# Side-chain replacements in a nanobody designed against a RelE/StbE toxin

The target is the RelE/StbE replicon stabilization toxin from Candidatus Saccharibacteria bacterium: MKAKLVFTKKAQKELGRLDAQTRKRIAIKLQYYLEQEKPLEHARPLVHSSLGSFRFRVGHYRIAFDKEGSKYVVVSVIHRKNAYKK

Starting nanobody, numbered sequentially rather than by an antibody scheme: QVQLVESGGGSAQPGGSLRLSCAVSGSDFIIPYVGWFRQAPGKQRELVARITYAAGKTNYADSVKGRFTISRDNGWNTVYLQSNSLKPEDSAVYYCNVELMSLFSNDEYDYWGQGTQVTVSS

All structures and binding effects here come from computer prediction, not from measurement.

Design 1. The starting nanobody, our first template, receives P32H in CDR1 and F104Y in CDR3. Pro32 grazes the target's Gln31 and Glu35, while Phe104 packs against its Gln12, Leu15, Gly16 and Arg23 and hydrogen-bonds to Gln12 through the backbone. The design is predicted to bind more weakly. His32 remains marginal, Tyr104 keeps only the hydrogen bond, and the binder's Leu103 loses target Ala27. The added hydroxyl may fit poorly where the plain ring sat, although neither replacement is tested alone.

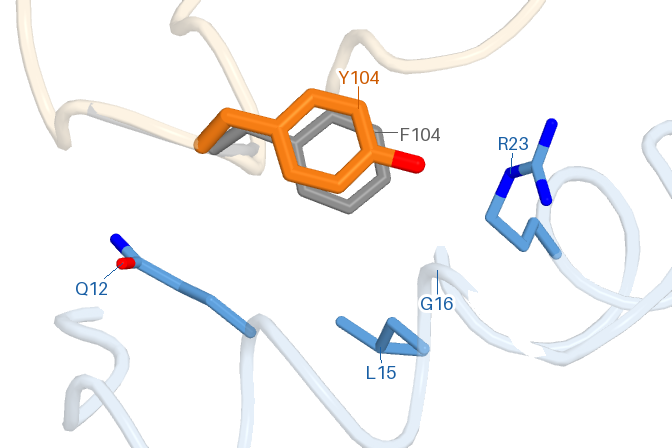
F104Y with target Gln12, Leu15, Gly16 and Arg23; in close-ups, the old side chain is gray, the new one orange and target residues blue. Here and below, any dashes link polar atoms that lie close in one sampled model; only those that persist from model to model count as bonds in the text.

Design 2. Next come I31E in CDR1 and N106Y in CDR3. Ile31 only brushes target Gln31, whereas Asn106 lies against the target's strand, packing on Val6 and hydrogen-bonding to the Phe7 backbone. The pair is computed to be strongly unfavorable, and no reliable binding pose emerges. Tyrosine may be unable to reproduce the short amide's backbone bond, but the new charge at 31 could also contribute.

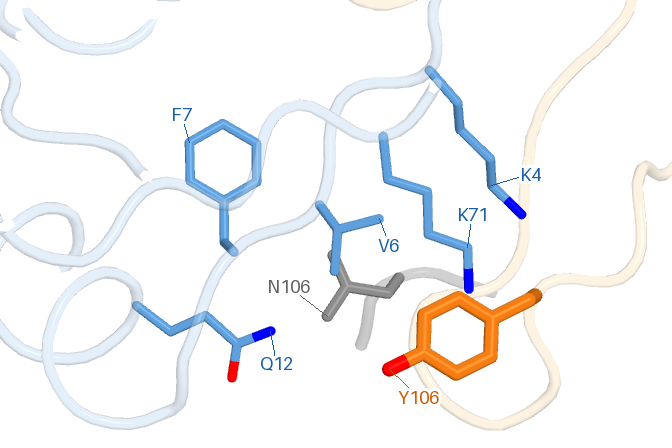
N106Y overlaid on the template's pose, with target Lys4, Val6, Phe7, Gln12 and Lys71.

Design 3. D28H in CDR1 accompanies F104Y. Both original residues meet target Arg23, Asp28 through a salt bridge and Phe104 as part of its packing on the helices. This version is predicted to bind much more weakly, and its position on the target is uncertain. Histidine lacks the negative charge, so disturbing both partners of one arginine is a plausible cause.

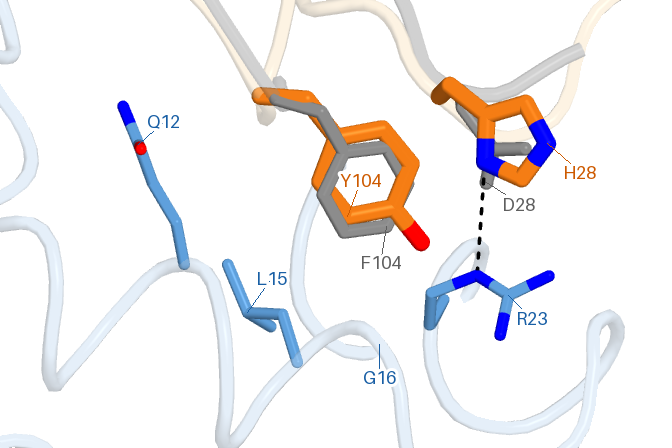
F104Y and D28H with target Gln12, Leu15, Gly16 and Arg23.

Design 4. Two CDR1 replacements, I30R and Y33S, go in together. Ile30 packs on the target's Leu5, Phe7, Ala27 and Gln31, and Tyr33 just reaches its Lys2. The result is computed to be highly unfavorable, with no trustworthy pose. A charged arginine probably suits this largely nonpolar patch badly, though losing the tyrosine ring may matter too.

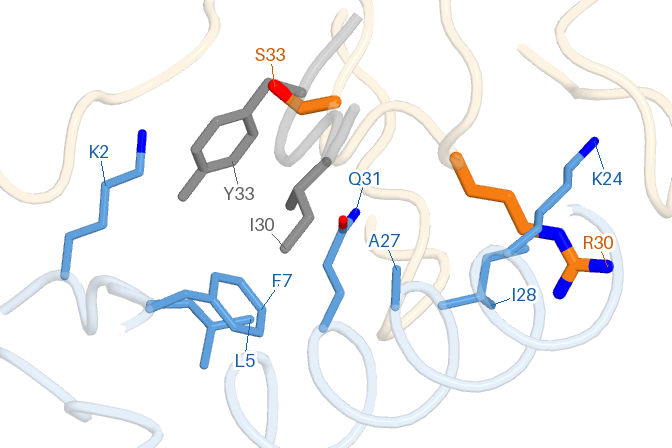
I30R and Y33S overlaid on the template's pose, with target Lys2, Leu5, Phe7, Lys24, Ala27, Ile28 and Gln31.

Design 5. Y33K in CDR1 is paired with Y53H in CDR2. The two tyrosines lightly touch target Lys2 and Glu35, respectively. The variant is predicted to bind more weakly. His53 gains packing on target Ile28, but Lys33 finds no stable partner and the binder's Ile30 loses target Leu5. Either tyrosine may support the loops in ways its sparse contacts do not reveal.

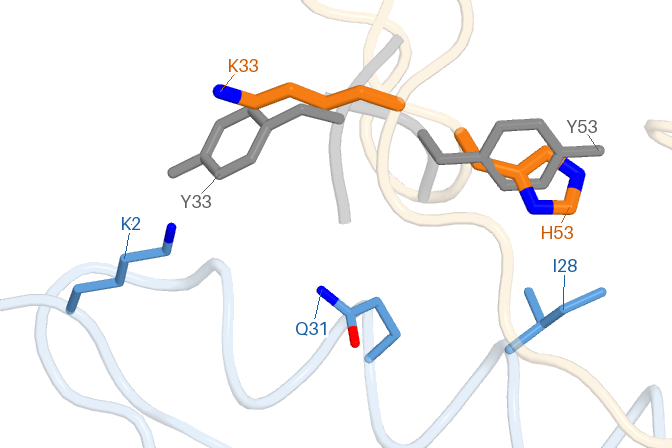
Y53H and Y33K with target Lys2, Ile28 and Gln31.

Design 6. N106K is made alone, at the residue that rests on target Val6 and bonds to the Phe7 backbone. It is computed to be very unfavorable, and the complex no longer settles into a dependable arrangement. Here the loss belongs to one position. A short, neutral amide probably matches the strand's backbone in a way that a long, charged lysine cannot.

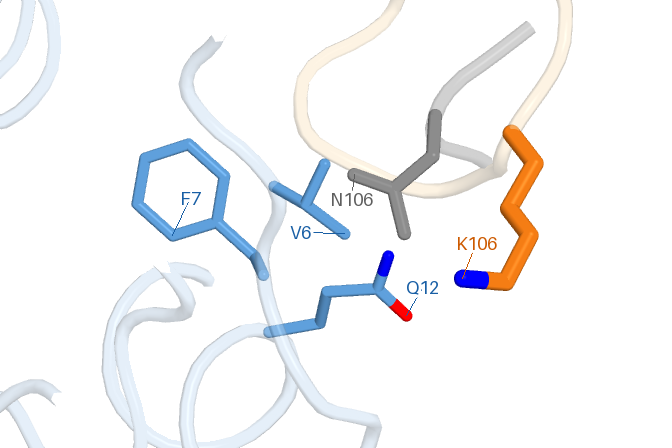
N106K with target Val6, Phe7 and Gln12.

Design 7. I31Y is combined with A54V in CDR2. Ile31 skims target Gln31, while Ala54 packs on the target's Gln31 and Tyr32 and makes a backbone hydrogen bond to its Glu35. The nanobody is predicted to bind more weakly, and its pose is too uncertain to interpret. Both side chains grow, so crowding against the helix is one possibility.

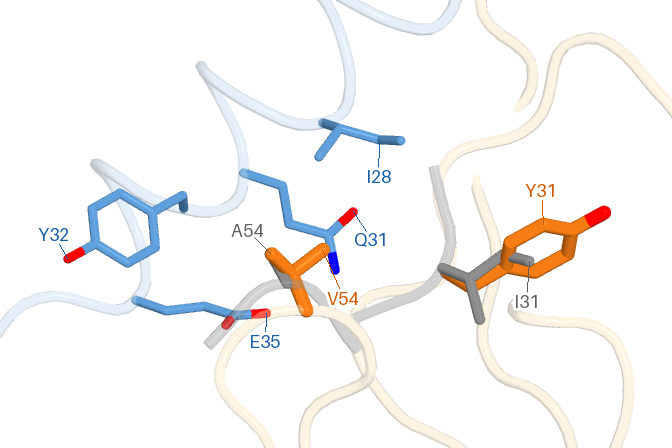
A54V and I31Y with target Ile28, Gln31, Tyr32 and Glu35.

Design 8. The replacements are I31A and, in CDR3, M101V. Ile31 has only its glancing contact with target Gln31, and Met101 packs on target Leu5 and Phe7. Predicted binding is essentially unchanged, so the template stays. Ala31 grazes target Gln31 and Glu35, Val101 barely reaches Leu5, and the binder's Pro32 gains packing on target Lys2. Methionine's packing seems dispensable, or else the other changes offset its loss.

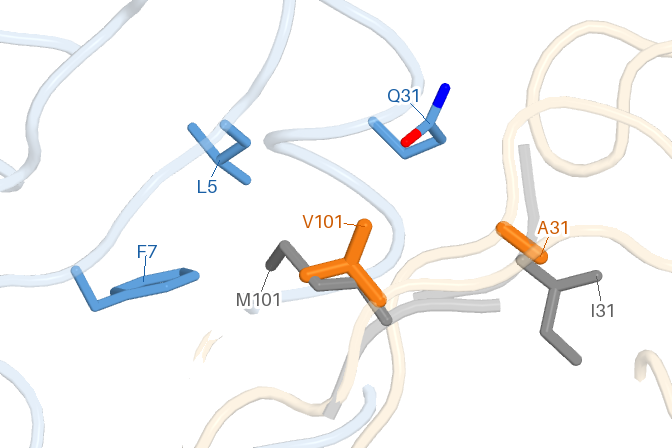
M101V and I31A with target Leu5, Phe7 and Gln31.

Design 9. F104R and N106D both alter CDR3, where Phe104 covers the target's Gln12, Leu15, Gly16 and Arg23 and Asn106 holds its strand at Val6 and Phe7. The combination is predicted to bind far more weakly, without a credible pose. Arginine would bring positive charge close to target Arg23, and aspartate lacks asparagine's side-chain hydrogen-bond donor. Either could be responsible.

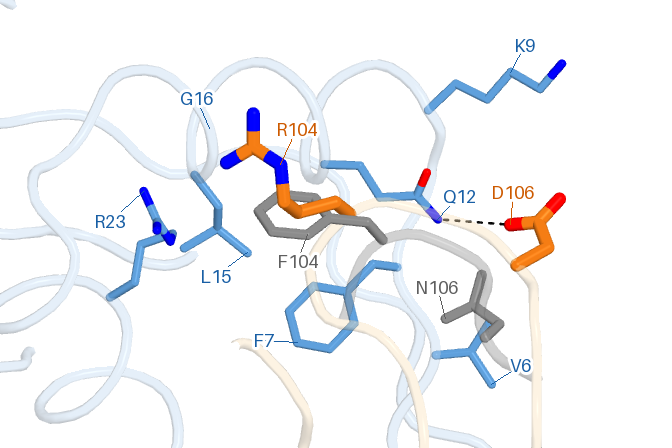
F104R and N106D with target Val6, Phe7, Lys9, Gln12, Leu15, Gly16 and Arg23.

Design 10. L100A and S102N change two CDR3 residues that make no lasting contact with the target. The design is predicted to bind more tightly and becomes the template. Neither new residue holds a contact either, so direct interactions do not explain the gain. One or both may favor a loop shape that presents the neighboring side chains well.

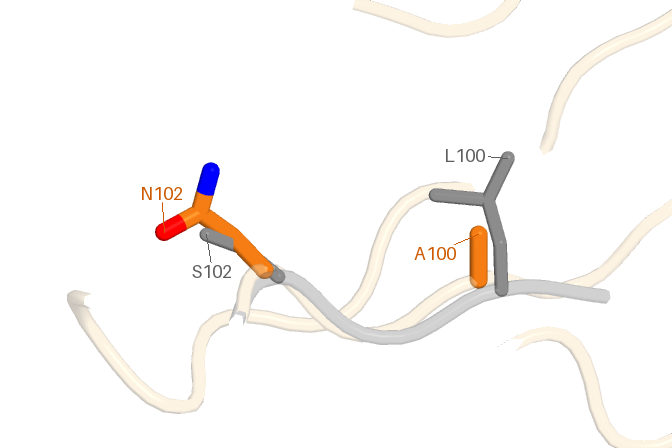
L100A and S102N, with no target residue near enough to draw.

Design 11. D107E lengthens an acidic CDR3 side chain that has no steady partner on the target. The replacement is computed to be about neutral and is not kept. Glu107 also stays clear of the target, and with the charge preserved, the extra methylene probably has little to disturb.

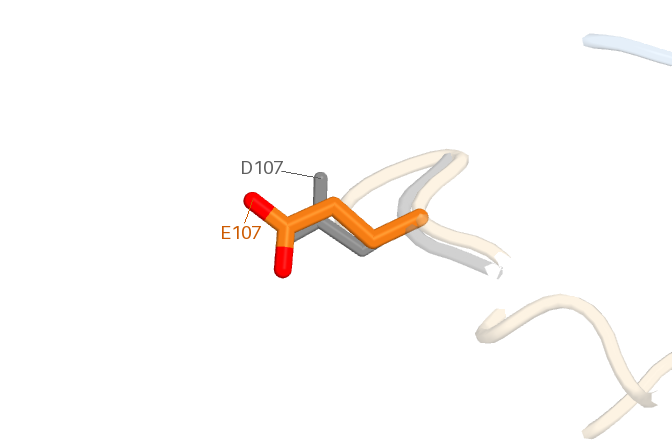
D107E, with no target residue near enough to draw.

Design 12. F104I is the sole replacement, at the ring that lies across target Gln12, Leu15, Gly16 and Arg23. This nanobody is predicted to bind much more weakly and cannot be placed reliably. Because isoleucine is also nonpolar, hydrophobicity alone appears insufficient. Together with the tyrosine and arginine variants, this suggests a need for a flat ring without a polar tip.

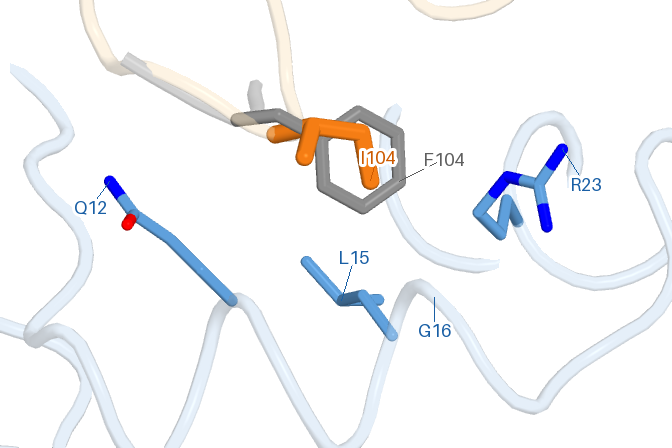
F104I with target Gln12, Leu15, Gly16 and Arg23.

Design 13. D28E comes with A54S. In the current template, Asp28 pairs with target Arg23, and Ala54 packs on target Ile28, Gln31 and Tyr32 while its backbone bonds to Glu35. These replacements are computed to be strongly unfavorable. Glu28 loses the salt bridge despite keeping the charge. Ser54 bonds to the target's Tyr32 backbone but gives up Ile28 and Glu35. The binder also loses Thr52's bond to target Glu35, Ala55's packing on Tyr32 and Asn106's packing on Phe7. Small additions apparently can shift a closely fitted interface.

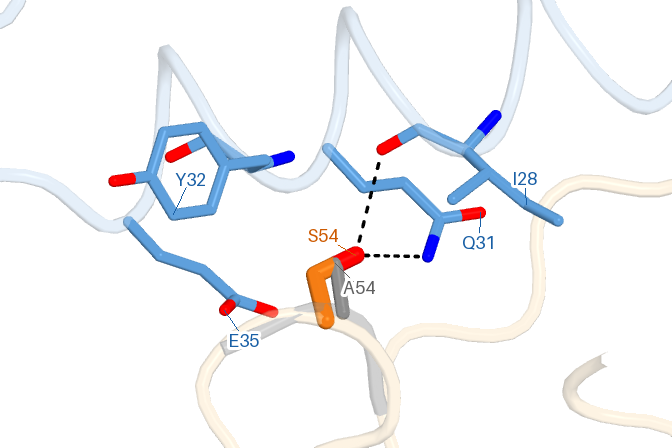
A54S with target Ile28, Gln31, Tyr32 and Glu35.

Design 14. A55V in CDR2 joins S105Y in CDR3. Ala55 packs on target Tyr32 and Glu35, with a backbone bond to the latter, and Ser105 brushes target Gln12. The design is predicted to bind far more weakly. Both new residues keep those contacts, yet the binder's Thr52 no longer packs on target Glu35, Lys57 loses its bond to that residue's backbone, and Ile30 leaves target Ala27. Extra bulk at either site may displace other parts of the binder.

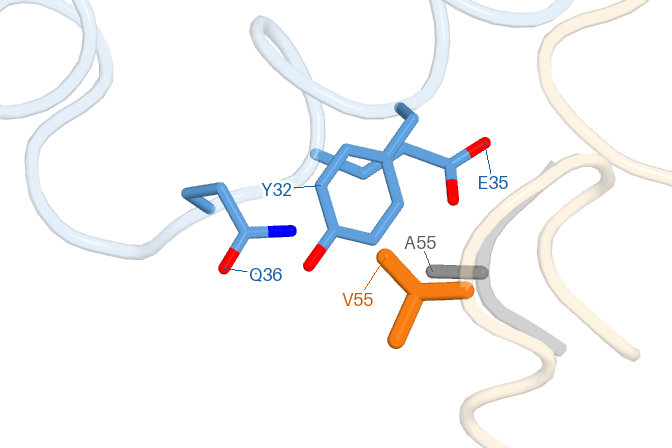
A55V with target Tyr32, Glu35 and Gln36.

Design 15. K57I in CDR2 is tried with N106W. Lys57 hydrogen-bonds to the backbone of target Glu35, and Asn106 to that of target Phe7, while also packing on Val6 and Phe7. The pair is computed to be highly unfavorable and yields no convincing pose. Isoleucine's side chain cannot hydrogen-bond and tryptophan is far larger than asparagine, so both links to the target backbone are probably lost.

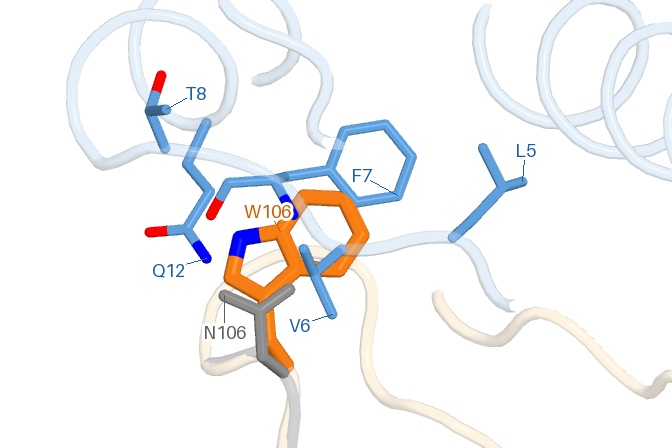
N106W overlaid on the template's pose, with target Leu5, Val6, Phe7, Thr8 and Gln12.

Design 16. D28G and F104Y replace the aspartate that pairs with target Arg23 and the phenylalanine that packs beside it. The variant is predicted to bind much more weakly. Gly28 hardly touches Arg23. Tyr104 hydrogen-bonds to that arginine and keeps its backbone bond to target Gln12, but packs only on Gly16. The binder's Trp76 gains a backbone bond to target Lys24, while Thr52 loses target Glu35 and Asn106 stops packing on Phe7. The new hydrogen bonds seem a poor trade for the salt bridge and packing.

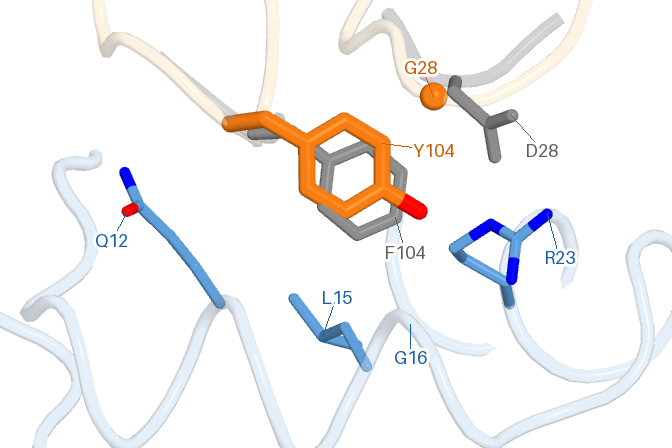
F104Y and D28G with target Gln12, Leu15, Gly16 and Arg23.

Design 17. P32L is paired with E99R in CDR3. Pro32 skims target Gln31 and Glu35, and Glu99 has no stable target contact. The replacements are computed to be favorable, and both enter the template. Leu32 now packs on target Gln31, while Arg99 remains without a target partner. The binder's Ile30 loses target Leu5 and Gln31, and Met101 also loses Leu5. Leucine may cover the helix better than proline or histidine, but the charge reversal could contribute indirectly.

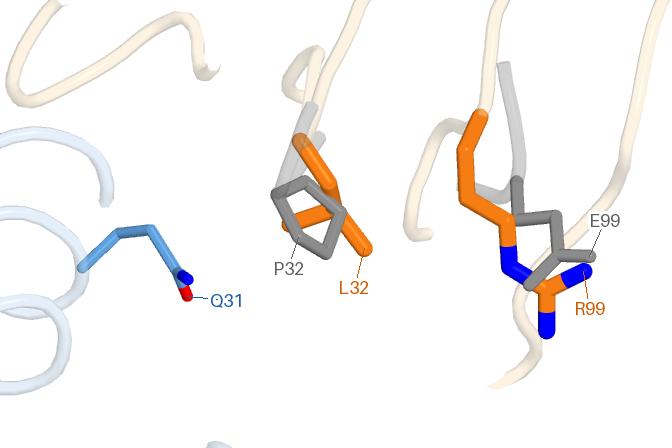
P32L and E99R with target Gln31.

Design 18. I30L changes the branching of a side chain that now packs only on target Ala27. The design is predicted to bind more tightly and is adopted as the template. Leu30 packs on the target's Ala27, Ile28 and Gln31. Moving the branch one carbon outward probably spreads the side chain along the helix while preserving the nonpolar character that arginine lacked.

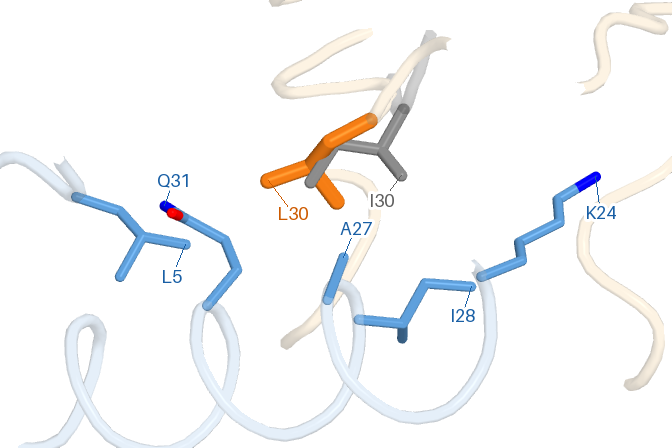
I30L with target Leu5, Lys24, Ala27, Ile28 and Gln31.

Design 19. T52D alters a CDR2 residue that both packs on target Glu35 and hydrogen-bonds to it. The replacement is computed to be very unfavorable, leaving the pose unresolved. Aspartate removes the hydroxyl donor and would put one negative charge beside another, a likely source of repulsion.

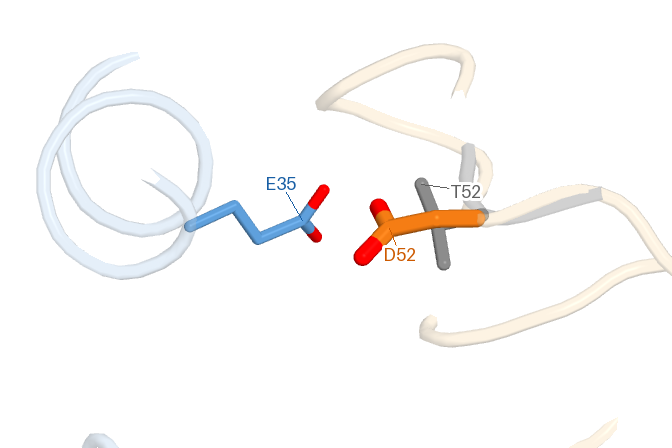
T52D overlaid on the template's pose, with target Glu35.

Design 18 is the best overall, carrying I30L, P32L, E99R, L100A and S102N. It is predicted to bind far more tightly than the starting nanobody, with a confidently modelled interface.

Final sequence: QVQLVESGGGSAQPGGSLRLSCAVSGSDFLILYVGWFRQAPGKQRELVARITYAAGKTNYADSVKGRFTISRDNGWNTVYLQSNSLKPEDSAVYYCNVRAMNLFSNDEYDYWGQGTQVTVSS

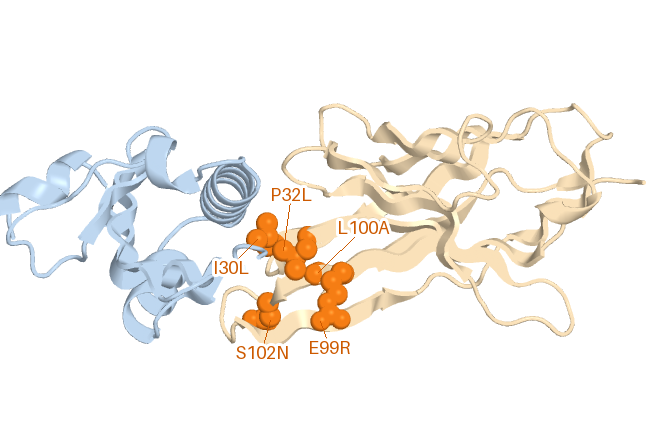
The final complex, with the target pale blue, the binder pale orange and side chains that differ from the start as orange spheres.

For this target, the predictions favor phenylalanine at binder position 104, against target Gln12, Leu15, Gly16 and Arg23, and asparagine at 106, bonded to the target's Phe7 backbone. The binder's Met101 and Leu103 add nonpolar packing on Phe7, although 101 seems tolerant. In CDR1, the predictions favor a short acid at 28 for target Arg23 and leucine at 30 along target Ala27, Ile28 and Gln31. Around target Tyr32 and Glu35, they favor threonine's hydroxyl at 52, small alanines at 54 and 55, and lysine's donor at 57. Leu32, Arg99, Ala100 and Asn102 are favored too, but only as members of pairs.

The clearest things to avoid, each predicted to weaken binding greatly on its own, are an acid at 52, lysine at 106 and isoleucine at 104. Paired replacements also argue against charge at 30, anything but aspartate among the residues tried at 28, tyrosine at 104, and added bulk at 54, 55 or 106.